# Reading substitutions in a minibinder against ATP synthase subunit delta

The target, ATP synthase subunit delta from Fodinibius (possibly a single domain of it): MHSTKAARRYATALLEVAKERNELDEILDDITLIRNTMEDSKELGTFLKSPIIKFDDKVAVLDELFFDNLQEATRLFIKLLARKDRINLLEDVVNAFVAKYKEHAGIITIDVFVAEELNEEQRESLHRTLEKKTQKNVDLNLTLDESLKGGMAVRIDDTVIDGTVKHQLAKLEESLLSTAVE

The starting design, a 71-residue minibinder: NESADDKEERRIEMKLLLLILYTAAADDDGDEATLATLQRYFDAFQNGDEDDIFDDLWEFFDELMDDDDDD

A model of the two together, with the target as the first chain:
Amino acid sequence: MHSTKAARRYATALLEVAKERNELDEILDDITLIRNTMEDSKELGTFLKSPIIKFDDKVAVLDELFFDNLQEATRLFIKLLARKDRINLLEDVVNAFVAKYKEHAGIITIDVFVAEELNEEQRESLHRTLEKKTQKNVDLNLTLDESLKGGMAVRIDDTVIDGTVKHQLAKLEESLLSTAVE
Amino acid sequence: NESADDKEERRIEMKLLLLILYTAAADDDGDEATLATLQRYFDAFQNGDEDDIFDDLWEFFDELMDDDDDD
């Protein structure tokens, strides 16, 4: 039951190596590729988690799928996991890496649902307001939801945000609905 | 016999091992002997003496990290 603790340790080590090598963006791309591939293929995730499949076979599959496209540090990291029979943690490790990267970069994702499309000026104003209220870099996702009655709804899909930040964003949503009515 | 690429790979690998071990020791209140051993390995790595400790570091990693996985 300590596998997530181990996954966070592995992710931290890779993040620090990526920062020291000035390869953070490239290694993030590598990690994102691996994560997306595993999300698209449950068979790959099941294969990697199997306790009866030998690590040499797991490495051979990962080599075929990824290794030509990965940075050296990423390849060596995966081989380290395989050598210790920890490749079953790969899914948890890649998720932990992305979470730690977002924490390092101060990024949160905010979903905003609007009844009518925003023009570019309105979108930029919303983005700046959200960044000001949260004090974080915001990855803003706008979705049109015509079932909304002349307003907007805001959803923060980030489990890292504490209750004080969540409360401030709820007040922002209320304020944005009042402004839209004006 | 050993290429420059092989040496670079070894250094990346050792850095990863040291960081994982340091993080584990910090999280689990590693005892004084464990921390002293890690510091000795880190010092050797920083001084370019990594060839002297590479195999020992892997053995230390195997021993220390096995306890984390059993829980």
């Amino acid at each position: 039951m300590h596998s997530t603790k181990a996954a966070r340790r592995y992710a931290t080590a890779l993040l620090e190596v990526a920062k020291e090598r000035n390869e953070l963006d490239e290694i993030l791309d590598d990690i994102t590729l691996i994560r997306n591939t595993m999300e698209d293929s449950k068979e790959l995730g099941t294969f990697l988690k199997s306790p009866i499949i030998k690590f040499d076979d797991k490495v051979a599959v990962l080599d075929e799928l990824f290794f030509d496209n990965l940075q050296e540090a990423t390849r060596l990291f995966i081989k380290l996991l395989a050598r210790k029979d920890r490749i079953n943690l790969l899914e948890d490790v890649v998720n932990a890496f992305v979470a730690k990267y977002k924490e390092h970069a101060g990024i949160i994702t905010i979903d905003v649902f609007v009844a009518e499309e925003l023009n570019e000026e309105q979108r930029e104003s919303l983005h700046r307001t959200l960044e000001k209220k949260t004090q974080k870099n915001v990855d803003l996702n706008l979705t049109l939801d015509e079932s909304l009655k002349g307003g907007m709804a805001v959803r923060i899909d980030d489990t890292v945000i504490d209750g004080t930040v969540k409360h401030q964003l709820a007040k922002l949503e209320e304020s944005l609905l009042s402004t839209a009515v004006e | 016999n050993e290429s420059a690429d092989d040496k670079e790979e070894r250094r990346i690998e050792m850095k990863l091992l040291l960081l994982i071990l340091y993080t584990a020791a910090a999280d689990d209140d590693g005892d004084e002997a464990t921390l002293a051993t890690l510091q000795r390995y880190f010092d050797a790595f920083q001084n370019g003496d990594e060839d002297d400790i590479f195999d020992d570091l892997w053995e230390f990693f195997d021993e220390l990290m096995d306890d984390d996985d059993d829980d």

The site is helical. Along its middle lie the target's Y10, A13, V17, A73, L76, F77 and L80, a largely nonpolar strip. Charged residues flank it: E20, R21 and E72 at one end, and K5, R9, R83, K84 and R86 toward the other. The binder lays helix 1 along the strip and sets helix 3 beside R83, K84 and R86.

Every structure and binding outcome here comes from a predictive model, not from experiment. Each design alters the binder and is compared with the running best, which is initially the starting design.

## 1. W58M

Q: Does W58M strengthen the binder's hold on the target?

A: No, predicted binding stays roughly where it was. The binder's W58, in helix 3, rests against the target's R83. Methionine keeps that contact and adds packing and a backbone hydrogen bond with K84. Elsewhere, the binder's M65 reaches the target's Y10, while D66 loses its salt bridge to K84. Gains and losses may cancel, and the large ring seems dispensable. W58 stays.

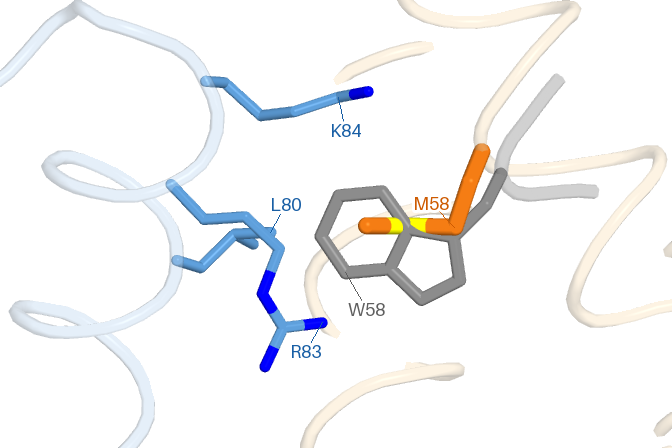
W58M beside the target's L80, R83 and K84, with the old side chain gray, the new one orange and target residues blue. In every panel, a dashed line is a polar contact in that particular model; a bond that most other predictions lack is treated as absent in the text.

## 2. D27E and D68E

Q: How does binding shift, if at all, with D27E and D68E?

A: It is not predicted to shift appreciably. At position 27 in helix 1, the longer glutamate keeps aspartate's salt bridge to the target's R9. Position 68 in helix 3 goes from no steady contact to grazing the target's R86. Both substitutions preserve charge, which plausibly explains the small effect. Neither is kept.

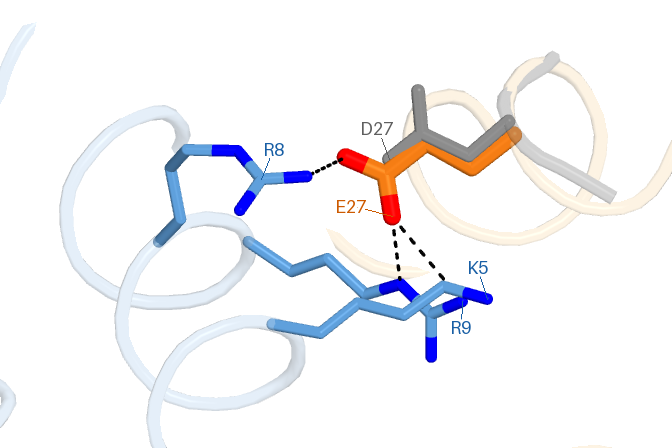
D27E with the target's K5, R8 and R9.

## 3. I12P, F61M and M65Q

Q: Do I12P, F61M and M65Q make the binder stick better?

A: No, they make predicted binding far worse. The binder's I12 had nestled among the target's R21, E72, A73 and L76. In helix 3, F61 lay against K84, and M65 made a backbone hydrogen bond to R86. The variant cannot be placed reliably, so its contacts are unknown. Proline inside helix 1 is a natural suspect because it interrupts helical hydrogen bonding, but this design cannot separate the three. All are dropped.

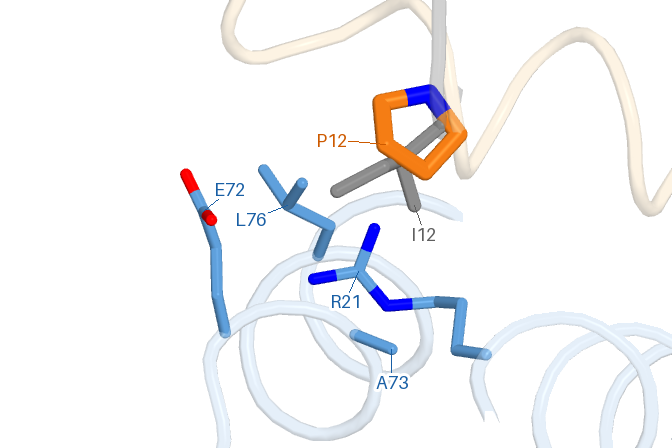
I12P, with the variant laid onto the earlier design's pose, near the target's R21, E72, A73 and L76.

## 4. E8L and F61V

Q: Is the variant with E8L and F61V worth pursuing?

A: No, it is predicted to bind worse. Leucine cannot form the salt bridge that E8, in helix 1, makes with the target's R21. Valine offers less surface than F61 for covering the long side chain of the target's K84. Either could matter, and no dependable pose emerges to tell us which. The starting design remains the running best.

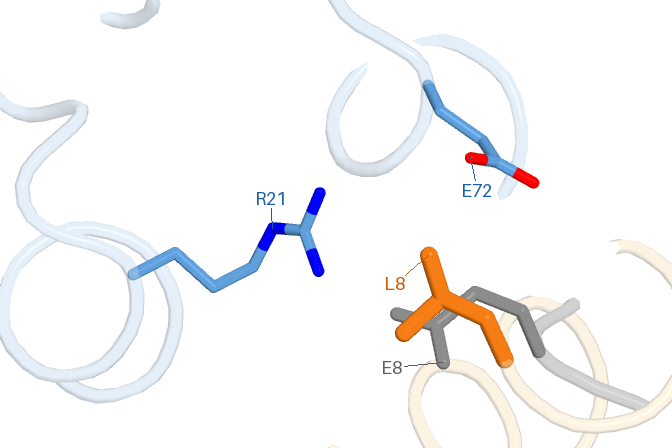
E8L with the target's R21 and E72.

## 5. D71S

Q: Would D71S hurt the binder's grip?

A: No, binding is expected to hold steady. Position 71 ends the binder's tail, and neither aspartate nor serine makes lasting contact with the target. Its charge appears to matter little in this design, and the substitution is not kept.

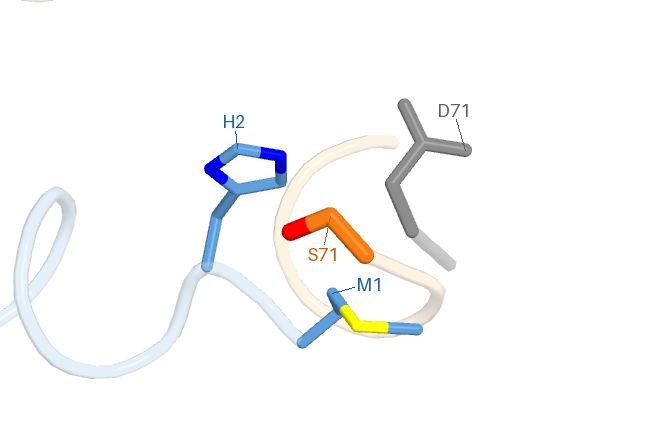
D71S with the target's M1 and H2.

## 6. D71E

Q: Does D71E strengthen the binder's hold?

A: No, modelled binding is about the same. Glutamate reaches just far enough to brush the target's H2, where aspartate had no steady partner. As with serine, a change at this probably mobile tip has little effect. D71 stays.

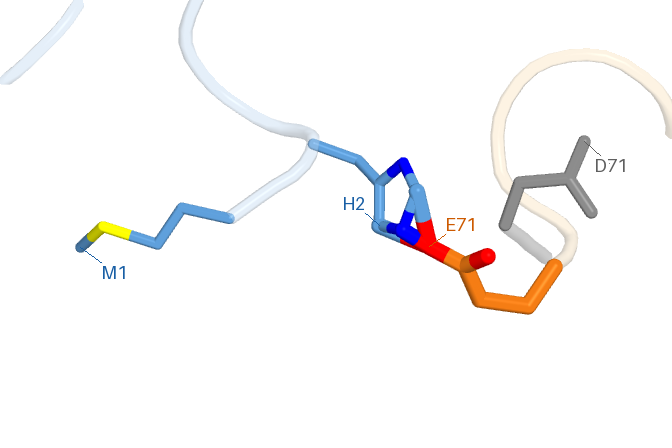
D71E with the target's M1 and H2.

## 7. L17F and D69H

Q: Which way does binding move, if at all, with L17F and D69H?

A: The prediction shifts downward. The binder's L17, in helix 1, packed against the target's L80, and D69, in helix 3, paired with R86. A rigid aromatic ring may fit poorly where leucine sat, and histidine removes the negative charge facing the arginine. With two substitutions and an uncertain pose, both explanations remain guesses. Neither substitution is retained.

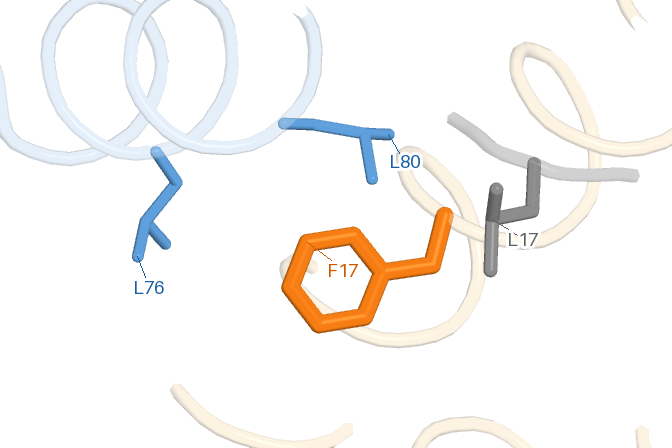
L17F with the target's L76 and L80.

## 8. K15Q

Q: Does K15Q help the binder stick to the target?

A: No, computed binding stays about level. The binder's K15, in helix 1, lies against the target's V17 and forms a salt bridge with E20. Glutamine keeps the packing and offers E20 a hydrogen bond instead. A neutral polar group seems an adequate stand-in, and the running best is unchanged.

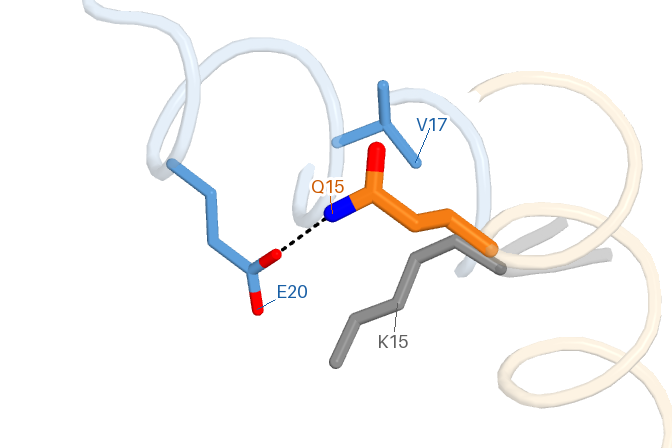
K15Q with the target's V17 and E20.

## 9. L19A, D68Y and D70N

Q: Is the combination of L19A, D68Y and D70N worth pursuing?

A: Yes, it is predicted to bind better. In helix 1, the small A19 still touches the target's A13, as leucine did. Y68 makes a backbone hydrogen bond to the target's R9, where aspartate had no steady contact, and N70 in the tail just grazes R86.

Other binder residues rearrange. L16 trades the target's A13 for L76, K15 moves from V17 toward E20 and the like-charged R21, and M65 loses its hydrogen bond to R86. Less bulk at position 19 may let helix 1 settle differently, or the new bond to R9 may help, but no substitution is isolated. All three enter the running best.

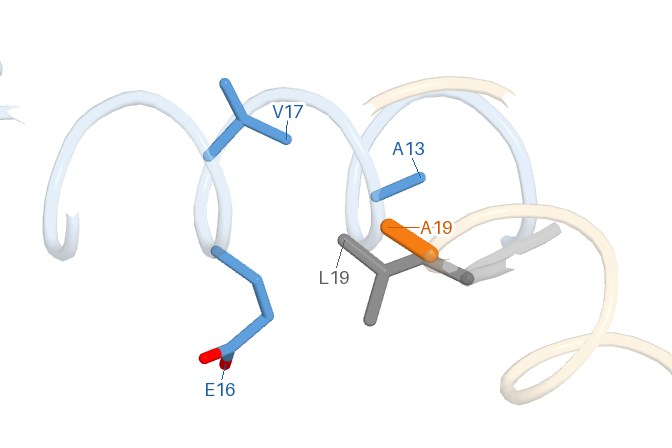
L19A with the target's A13, E16 and V17.

## 10. I12L, I20F and D69E

Q: Would I12L, I20F and D69E hurt the binder's grip?

A: Yes, they are predicted to weaken it greatly. L12 keeps isoleucine's partners. I20, in helix 1, had fitted against the target's Y10, A13 and L80, whereas phenylalanine leaves A13 and L80 and lies against R9 and Y10. E69 still pairs with R86 but lacks the salt bridge to R9 and hydrogen bond to Y10 that D69 makes in the running best. The binder's E8 also loses its bridge to R21.

The ring may be too large for the space at position 20, and glutamate too long for the arrangement at 69, though the blame cannot be divided. All three are dropped.

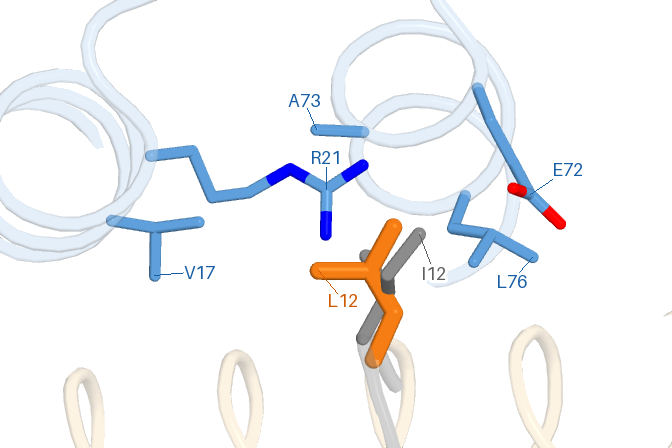
I12L with the target's V17, R21, E72, A73 and L76.

## 11. E9D

Q: Does E9D tighten the binder's hold?

A: No, predicted binding barely changes. The binder's E9, in helix 1, touches the target's L76 and sits near the like-charged E72. Aspartate preserves both the packing and the possible repulsion, consistent with the outcome. E9 stays.

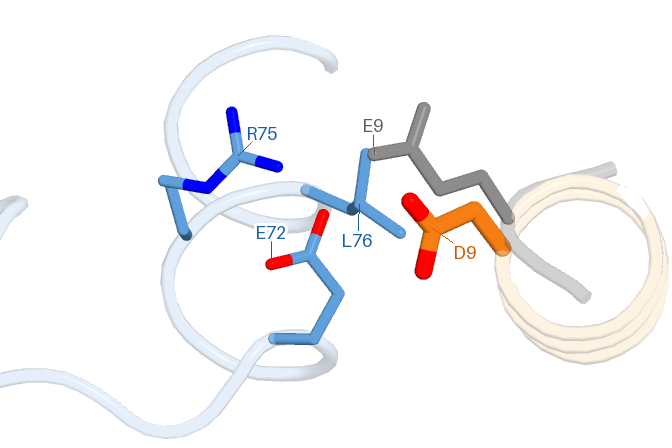
E9D with the target's E72, R75 and L76.

## 12. E9W

Q: How does binding shift, if at all, with E9W?

A: It shifts downward in the model. Tryptophan removes the like-charge pairing, and it both packs against and hydrogen bonds to the target's E72. However, it gives up L76, which glutamate and aspartate both touch. That contact may be worth more than the new ones, or the bulky ring may suit this polar edge poorly. E9 is again retained.

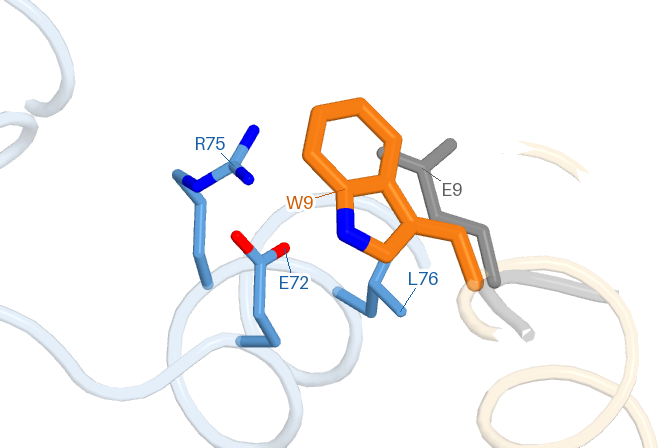
E9W with the target's E72, R75 and L76.

## 13. K15Q and F45Y

Q: Do K15Q and F45Y together make the binder stick better?

A: Yes, they improve predicted binding. In the running best, K15 pairs with the target's E20 but also sits near the positive R21. Glutamine hydrogen bonds to both and packs against V17 and R21. Position 45, in helix 2, has no steady target contact with either side chain. Elsewhere, the binder's A24 and D69 lose contacts with R9.

Recall that K15Q alone made little difference in design 8, before lysine had moved close to R21. Relief of that repulsion could explain the gain now, but an indirect effect of F45Y cannot be excluded. Both are carried forward.

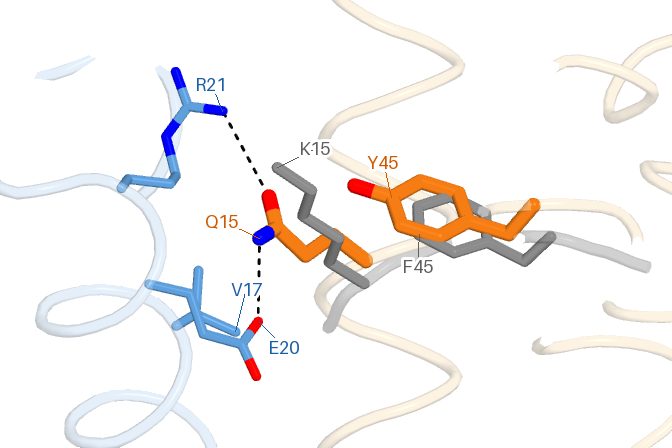
The K15Q and F45Y design, shown near the target's V17, E20 and R21.

## 14. D28K

Q: Is the D28K variant worth pursuing?

A: Yes, its predicted binding is better. The binder's D28, in helix 1, formed salt bridges with the target's K5 and R9. Lysine gives these up and only skims R9, while the binder's D69 gains packing against A6. These contacts do not readily explain the gain. Perhaps lysine eases repulsion within a very acidic stretch of the binder. D28K joins the running best.

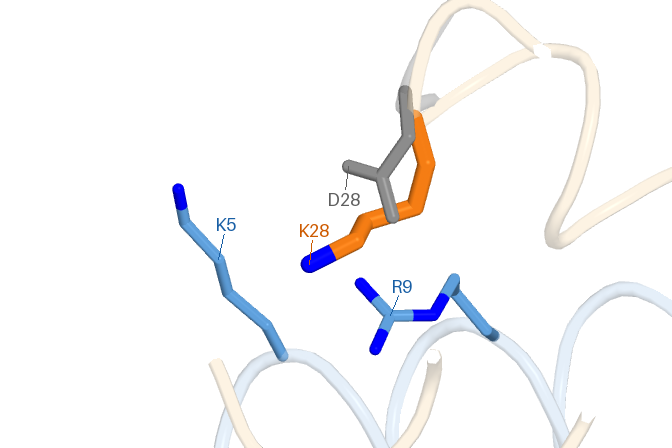
D28K with the target's K5 and R9.

## 15. E13L, L17M and T23Q

Q: Would E13L, L17M and T23Q hurt the binder's grip?

A: Yes, they are expected to weaken it. All lie in helix 1. L13 keeps glutamate's contact with the target's L76, M17 keeps leucine's with L80, and Q23 adds A13 to threonine's partners, R9 and T12. However, the binder's I20 loses L80, K28 comes close to the like-charged R9, and D69 trades packing on A6 for a salt bridge to R9. The loss at I20 echoes design 10 and may signal poorer seating, though no single substitution can be blamed. None is kept.

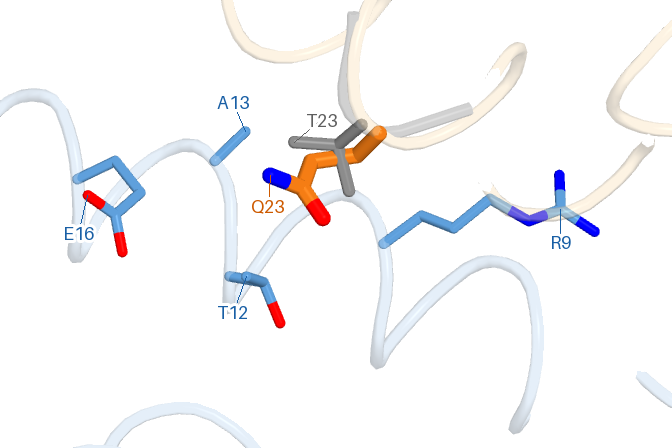
T23Q with the target's R9, T12, A13 and E16.

## The overall best

Design 14 is the overall best, carrying K15Q, L19A, D28K, F45Y, D68Y and D70N. It is predicted to bind far better than the starting design, and its interface is modelled with confidence.

Its sequence: NESADDKEERRIEMQLLLAILYTAAADKDGDEATLATLQRYFDAYQNGDEDDIFDDLWEFFDELMDDYDND

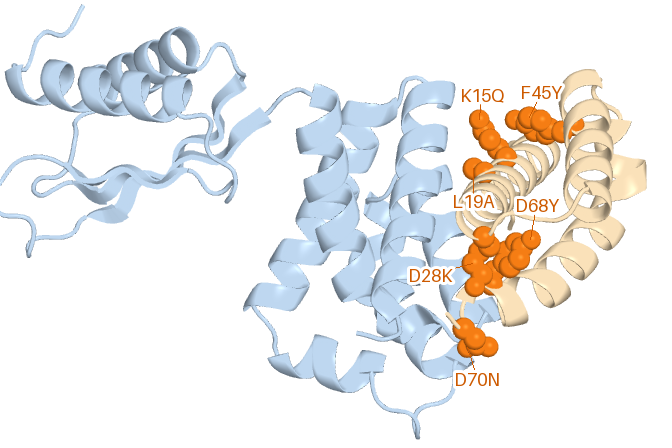
The whole final complex, with the target pale blue, the binder pale orange and side chains that differ from the start as orange spheres.

## What this target wants

The predictions favor an unbroken helix with aliphatic side chains along the target's nonpolar strip. The binder's I12 meets A73 and L76, L16 meets V17, L76 and F77, L17 meets L80, and I20 meets Y10, A13 and L80. Alanine suffices at position 19.

Around that core, they favor well-placed polar partners: the binder's E8 for R21, neutral Q15 between E20 and R21, D27 for R9, and D69 for Y10 and R86. In helix 3, W58 and F61 cover L80, R83 and K84, while D62 and D66 pair with the latter two. More acid is not always better, since lysine is preferred to aspartate at position 28.

The clearest single thing to avoid is tryptophan at position 9. Proline at 12, phenylalanine at 17 or 20, and replacement of E8, F61 or D69 also call for caution, although each appears only alongside other substitutions in designs predicted to bind worse.